A tryptophan sits on a helix of this heme-binding protein from Pseudomonadota, right beside a phenylalanine, offering a binder a broad aromatic surface. A second tryptophan, several greasy side chains and a few arginines help fill out the site. The binder is a 66-residue minibinder. Every structure and binding effect here comes from computation, not measurement.

Target sequence: MAERLGLTEARKVVDAMLAAAAERGLVMAAAVVDAGGDLIHLSRMDGGSALNARMSHNKAYTAVKWRRDTKVLKERLFDMGLGEERRDIAWFGDPMYTPVWGGILLKSAAGEVLGALGESGGTPEQDQEIGRVGARVFAEL

Starting binder: SELAESYYALKEEKIRESEEYDPEGENASDVLFPLQLRVFVEMRERGVIRNPDDGKVFFELMMEEV

A model of the two together, with the target as the first chain:
């Protein structure tokens, strides 16, 4: 389990996610942020949109700020009647908040949040699946 | 402020009504989070949270617990 999250680790996580996306015929962007939500690394596959890149960053940022994977966050918001992504999340005053599946916390062995990954380009389920690949790669570093 | 006073008063109310919240429990934060979201909904319904600026203040209060 990795003890730190810097550029070296972030590049490995992103590269693994985009390789997994390519294997599935998906065109994606992926990003990693640090514990403060600041961008460490982002890559966009050829053919990926600027929106994919922005969403990847936003999902990772959201996961760190809310201290929860965005899948979990979406679930909790939905359970409380706050599930209209554009309307309800906007009430929290940060335009980057994107409670859409695909943002996953990156933690140390001791459980400390070191940052998060995010990716966009598939369905919510595909994005989450690719994100889990990245998280598994990070856990083995 | 009116927002902070409302937050703490409603949070205390939801904690008092909760059968599962133990502030010293292993998963206290995970149990508290749904209660905090319910406080948000009630503050919005009461007109205490009127706009995203209010919501940003709420978020900061909520994250002090985490």
């Amino acid at each position: 389990m990795a003890e730190r999250l810097g550029l070296t680790e972030a590049r490995k996580v992103v590269d693994a996610m985009l390789a997994a996306a390519a294997e599935r015929g998906l065109v994606m962007a992926a990003a990693v942020v640090d514990a403060g939500g600041d961008l460490i690394h982002l890559s966009r596959m050829d053919g990926g949109s600027a929106l994919n890149a922005r969403m990847s960053h936003n999902k990772a940022y959201t996961a760190v700020k809310w201290r929860r994977d965005t899948k979990v966050l979406k679930e909790r918001l939905f359970d409380m009647g706050l599930g209209e992504e554009r309307r309800d999340i906007a009430w929290f005053g940060d335009p980057m908040y994107t409670p859409v599946w695909g943002g996953i916390l990156l933690k140390s062995a001791a459980g400390e949040v070191l940052g998060a990954l995010g990716e966009s380009g598939g369905t919510p389920e595909q994005d989450q699946e690719i994100g889990r690949v990245g998280a598994r790669v990070f856990a083995e570093l | 402020s009116e927002l902070a006073e409302s937050y703490y008063a409603l949070k205390e109310e939801k904690i008092r009504e909760s059968e599962e919240y133990d502030p010293e429990g292993e998963n206290a934060s995970d149990v508290l989070f749904p209660l905090q979201l319910r406080v948000f909904v009630e503050m919005r319904e009461r007109g205490v949270i009127r706009n995203p600026d209010d919501g940003k203040v709420f978020f900061e209060l909520m994250m002090e617990e985490v």

The binder's second helix lays F33, L37, F40 and V41 along the target, while its third helix contributes F58, F59, M62 and M63. Each candidate is compared with the parent sequence, meaning the best design so far. Substitutions are always in the binder.

## Positions 29 and 62

Q: What happens with S to E at position 29 plus M to K at position 62?

A: Predicted binding is much weaker, with no reliable bound arrangement. S29 only grazes target R68, while M62 rests against target W66. Putting a charge on that greasy contact may be costly, but the two substitutions cannot be separated.

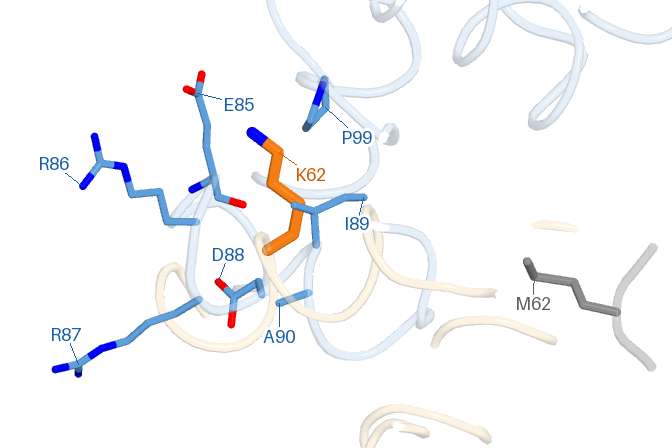
M to K at position 62, overlaid on the earlier pose near target R87, D88 and I89, with the old side chain gray, the new orange and the target blue. Dashes in these pictures mark polar contacts in a single prediction; the text follows the consensus of the predictions, so the two can differ.

## Position 30

Q: Does D to E at position 30 matter?

A: Yes, predicted binding is improved. D30, on the second helix, hardly reaches target R68, whereas E30 forms salt bridges with both R68 and R76. The extra methylene probably brings the charge within range. This becomes the parent sequence.

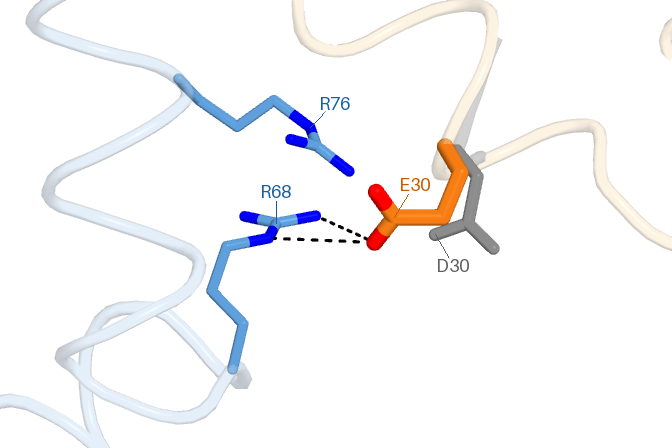
D to E at position 30, with target R68 and R76.

## Position 41

Q: How about V to I at position 41?

A: Predicted binding is essentially unchanged. Isoleucine keeps valine's contact with target L82 and adds M80, without evident benefit. V41 stays.

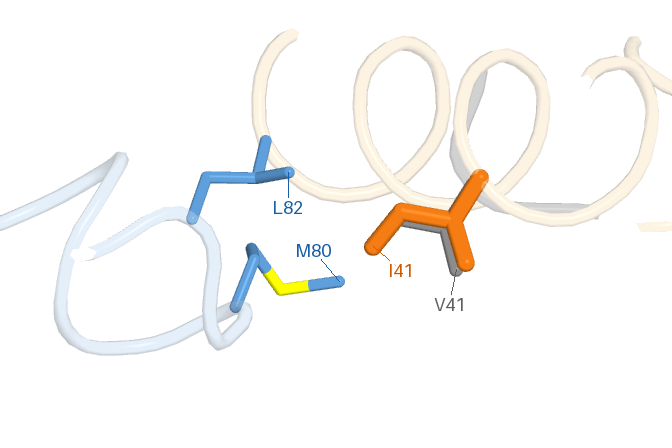
V to I at position 41, with target M80 and L82.

## Positions 40 and 41

Q: What if F to R at position 40 accompanies V to I at position 41?

A: The pair underperforms badly in silico, finding no convincing placement. In the parent sequence, F40 nestles against target L82, W91 and F92. Since I41 alone looks harmless, the likely cause is trading that ring for a charge.

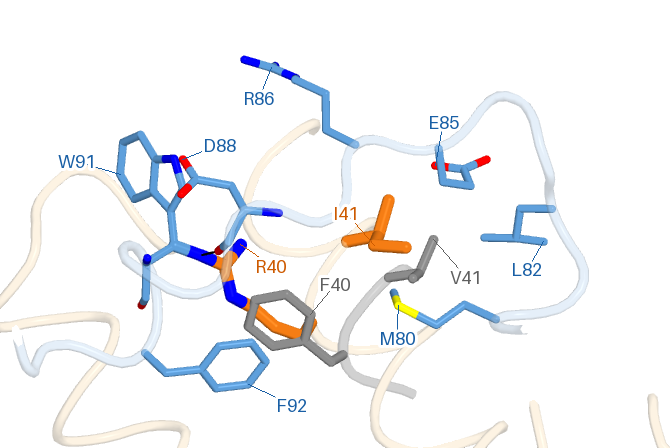
F to R at position 40 and V to I at position 41, with target M80, L82, W91 and F92.

## Positions 37 and 51

Q: How does L to M at position 37 fare alongside N to L at position 51?

A: The modelled interaction gets far weaker, and the docking becomes uncertain. L37 lies against target R76, L77 and M80, while N51, in a loop, skims target W91. Either substitution, or both, could be responsible.

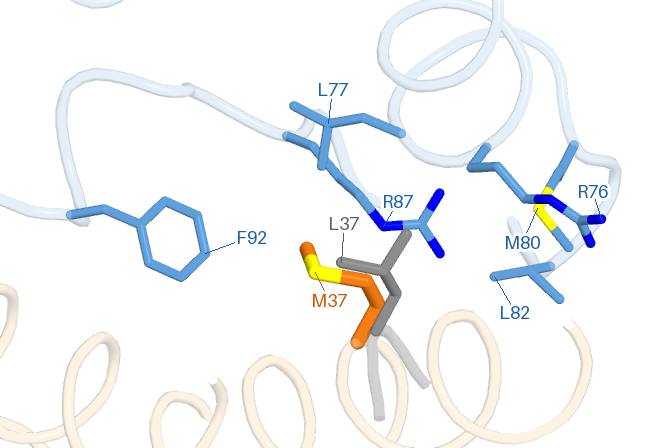
L to M at position 37, with target R76, L77 and M80.

## Position 51

Q: What does N to Y at position 51 do?

A: Predicted binding is sharply reduced. Like asparagine, tyrosine only brushes target W91, and the binder's M63 and V66 even gain contacts with target R67. The contacts don't explain the loss; perhaps asparagine supports the loop's shape.

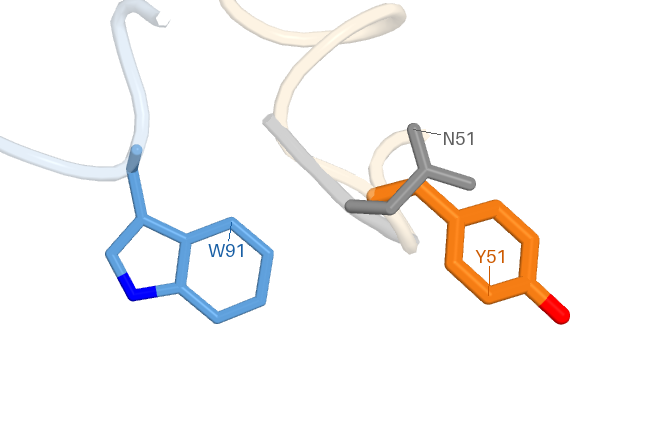
N to Y at position 51, with target W91.

## Position 33

Q: What follows from F to R at position 33?

A: It is predicted to be very harmful, leaving no trustworthy complex. F33 sits among target W66, R68, L73 and R76. Arginine likely gives up that snug fit while bringing a positive charge close to two others.

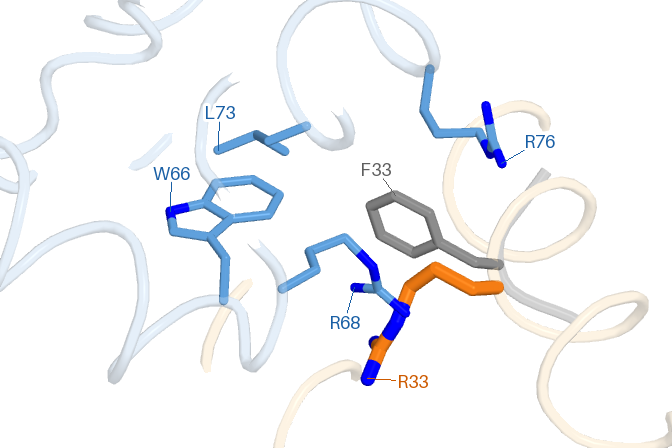
F to R at position 33, overlaid on the earlier pose with target W66, R68, L73 and R76.

## An acid at position 40

Q: How does F to D at position 40 perform?

A: Predicted binding is far weaker, and no clear binding mode emerges. Short, charged aspartate probably cannot cover target L82, W91 and F92 as phenylalanine does, and stripping water from it is costly.

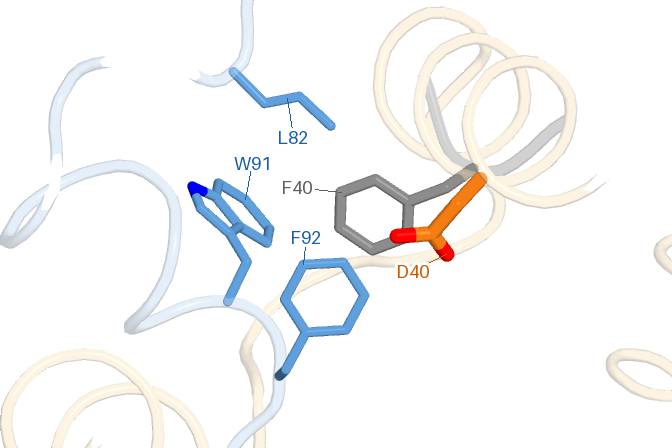
F to D at position 40, overlaid on the earlier pose with target L82, W91 and F92.

## A ring at position 55

Q: What comes of G to W at position 55?

A: This candidate greatly underperforms in silico and cannot be placed reliably. G55, on the third helix, lies at the fringe of target W91 and F92. There may be no room for a bulky ring.

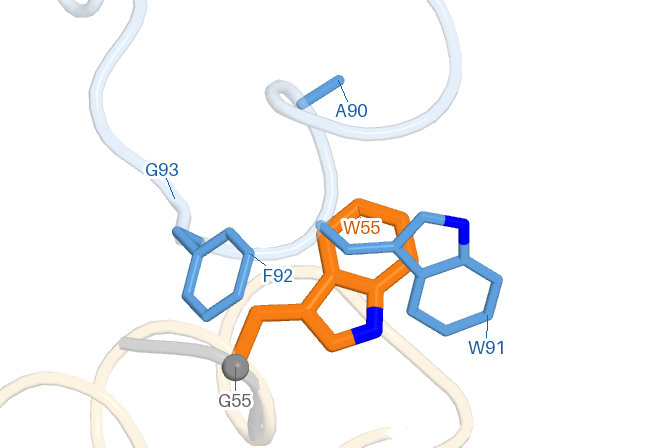
G to W at position 55, overlaid on the earlier pose with target A90, W91, F92 and G93.

## A base at position 40

Q: What about F to K at position 40?

A: The modelled interaction gets much weaker, with no settled pose. Lysine's carbon chain apparently cannot replace a ring against target L82, W91 and F92. Charges of both signs fare poorly here.

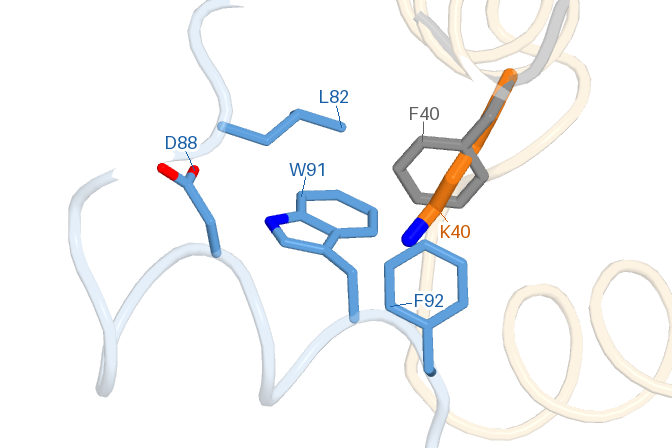
F to K at position 40, overlaid on the earlier pose with target L82, D88, W91 and F92.

## Methionine at position 55

Q: How does G to M at position 55 fare?

A: Predicted binding is greatly reduced, and the binder's placement is unclear. Even a flexible, greasy side chain seems too much where glycine skirts target W91 and F92.

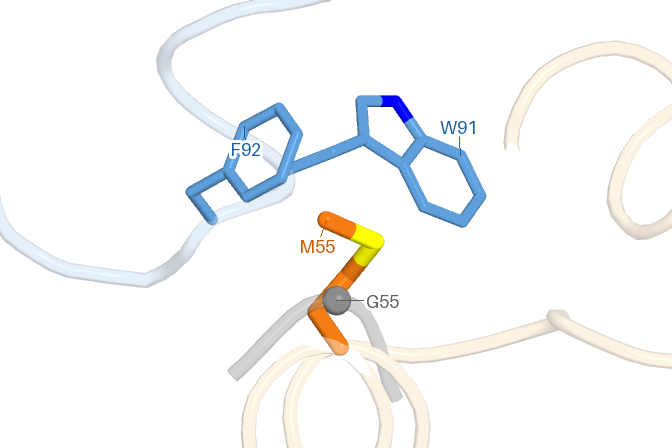
G to M at position 55, with target W91 and F92.

## Position 58

Q: What is the effect of F to I at position 58?

A: It is predicted to be harmless, though no help. Isoleucine loses the ring's contact with target F92. Elsewhere, F40 leaves target L82 and M62 leaves target W66, while M63 and V66 pick up target R67, perhaps compensating. The parent sequence keeps F58.

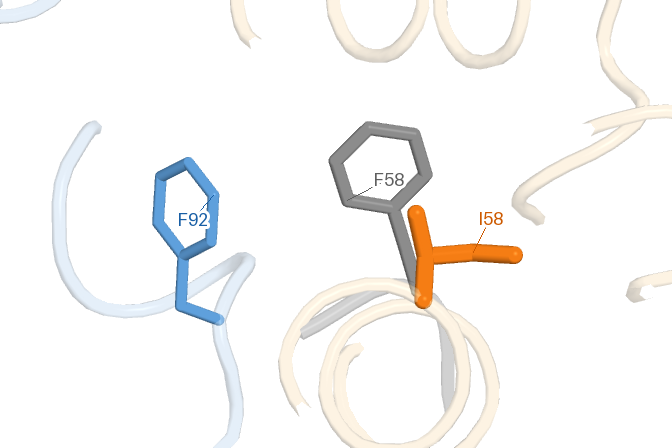
F to I at position 58, with target F92.

## Position 37

Q: What happens with L to F at position 37?

A: Predicted binding is much weaker, with no dependable docking. The space leucine fills among target R76, L77 and M80 may not accept a larger, flat ring, however hydrophobic.

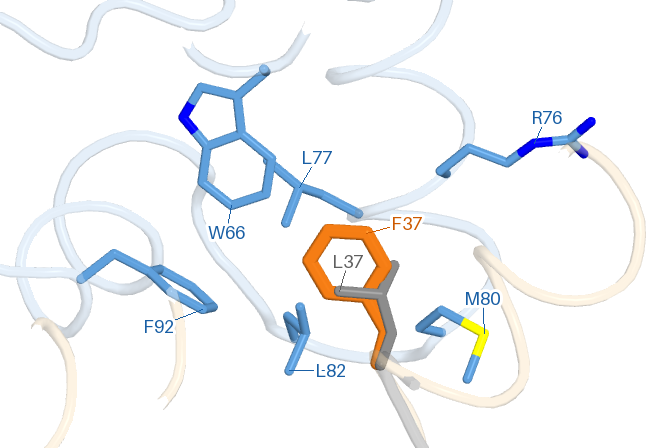
L to F at position 37, with target R76, L77 and M80.

## A charge at position 55

Q: What does G to K at position 55 do?

A: It is predicted to be very harmful, and no credible complex forms. Aromatic, flexible and charged replacements all suffer beside target W91 and F92, suggesting that glycine's smallness is what counts.

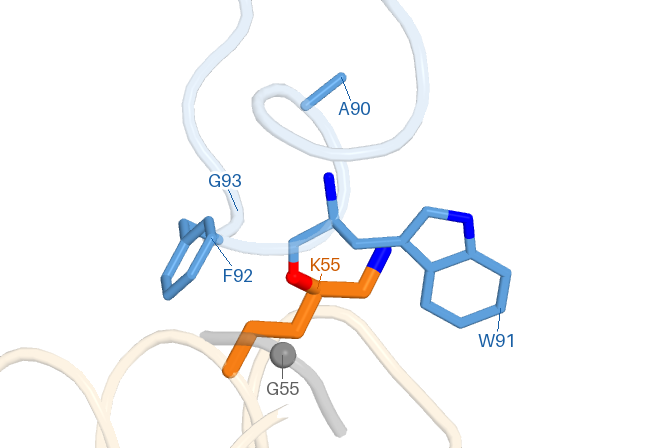
G to K at position 55, with target A90, W91, F92 and G93.

## Position 59

Q: How does F to H at position 59 perform?

A: It outperforms the parent sequence in silico and is carried forward. F59 touches target K65, W66, F92 and Y97. Histidine gives up F92, keeps the rest and hydrogen-bonds to the K65 backbone, so a polar ring plausibly suits this spot. Other contacts shift too: S29 hydrogen-bonds to target R68, M63 meets target R67, and M62 replaces F58 against target F92.

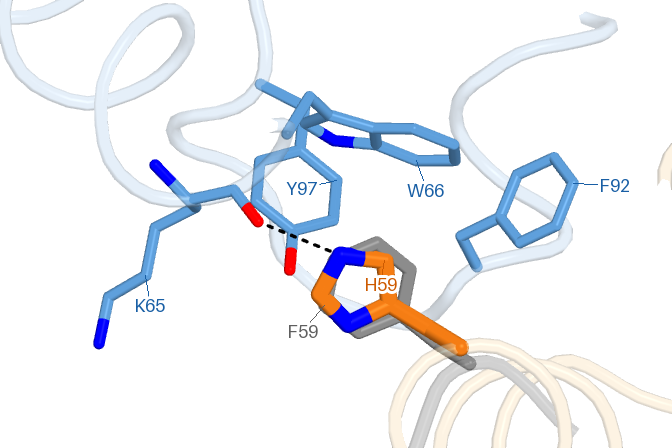
F to H at position 59, with target K65, W66, F92 and Y97.

## A ring at position 30

Q: What about E to W at position 30?

A: The modelled interaction gets far weaker. Tryptophan leans on target R76, but the salt bridges to R68 and R76 vanish, and M62 slips off target F92. New contacts from the binder's P34 and L37 apparently cannot make up for the lost charge pairing.

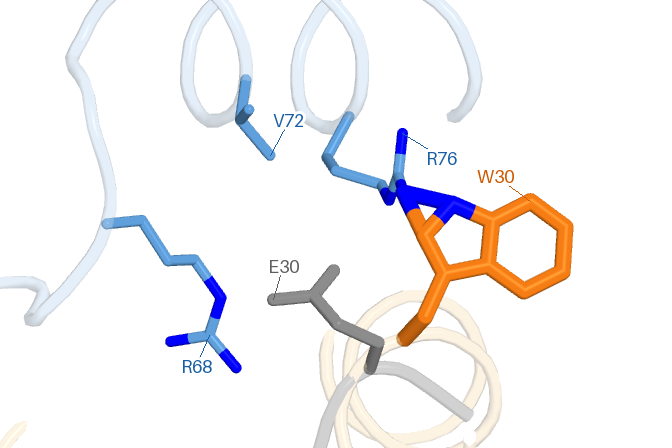
E to W at position 30, with target R68, V72 and R76.

## Positions 50 and 66

Q: What comes of R to E at position 50 plus V to Q at position 66?

A: Predicted binding is stronger, and both are kept. Loop position 50 only grazes target W91 either way. At the binder's tip, V66 has no lasting contact in the parent sequence, whereas Q66 hydrogen-bonds to target R68. Meanwhile S29 loses its bond to that arginine, and M62 leaves target F92. The new bond or the more negative charge may help, but neither substitution is tested alone.

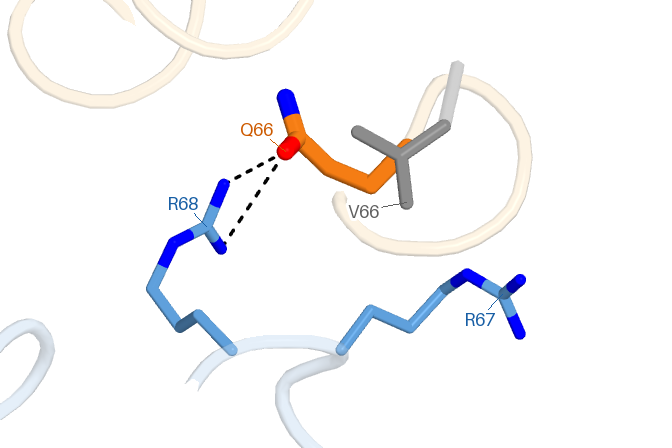
V to Q at position 66, with target R67 and R68.

## What this target wants

The best design carries E30, E50, H59 and Q66. Its interface is modelled with confidence, and its predicted binding is far stronger than the starting binder's.

Final binder: SELAESYYALKEEKIRESEEYDPEGENASEVLFPLQLRVFVEMRERGVIENPDDGKVFHELMMEEQ

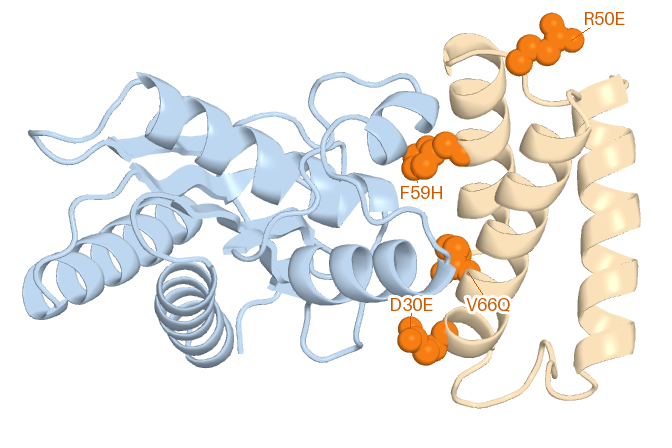
The final complex, with the target pale blue, the binder pale orange and side chains that differ from the start as orange spheres.

The predictions favor a hydrophobic stripe on the binder's second helix: F33 against target W66 and L73, leucine at 37 against target L77 and M80, and F40 against target L82, W91 and F92. Around it they favor polar partners: glutamate at 30, which in the final model pairs with target R76, and histidine at 59, which hydrogen-bonds to target Y97 and the K65 backbone. E50 and Q66 are favored as a pair, and positions 41 and 58 tolerate isoleucine.

They argue against charge at 33 or 40, a large ring at 30, 37 or 51, and added bulk at G55.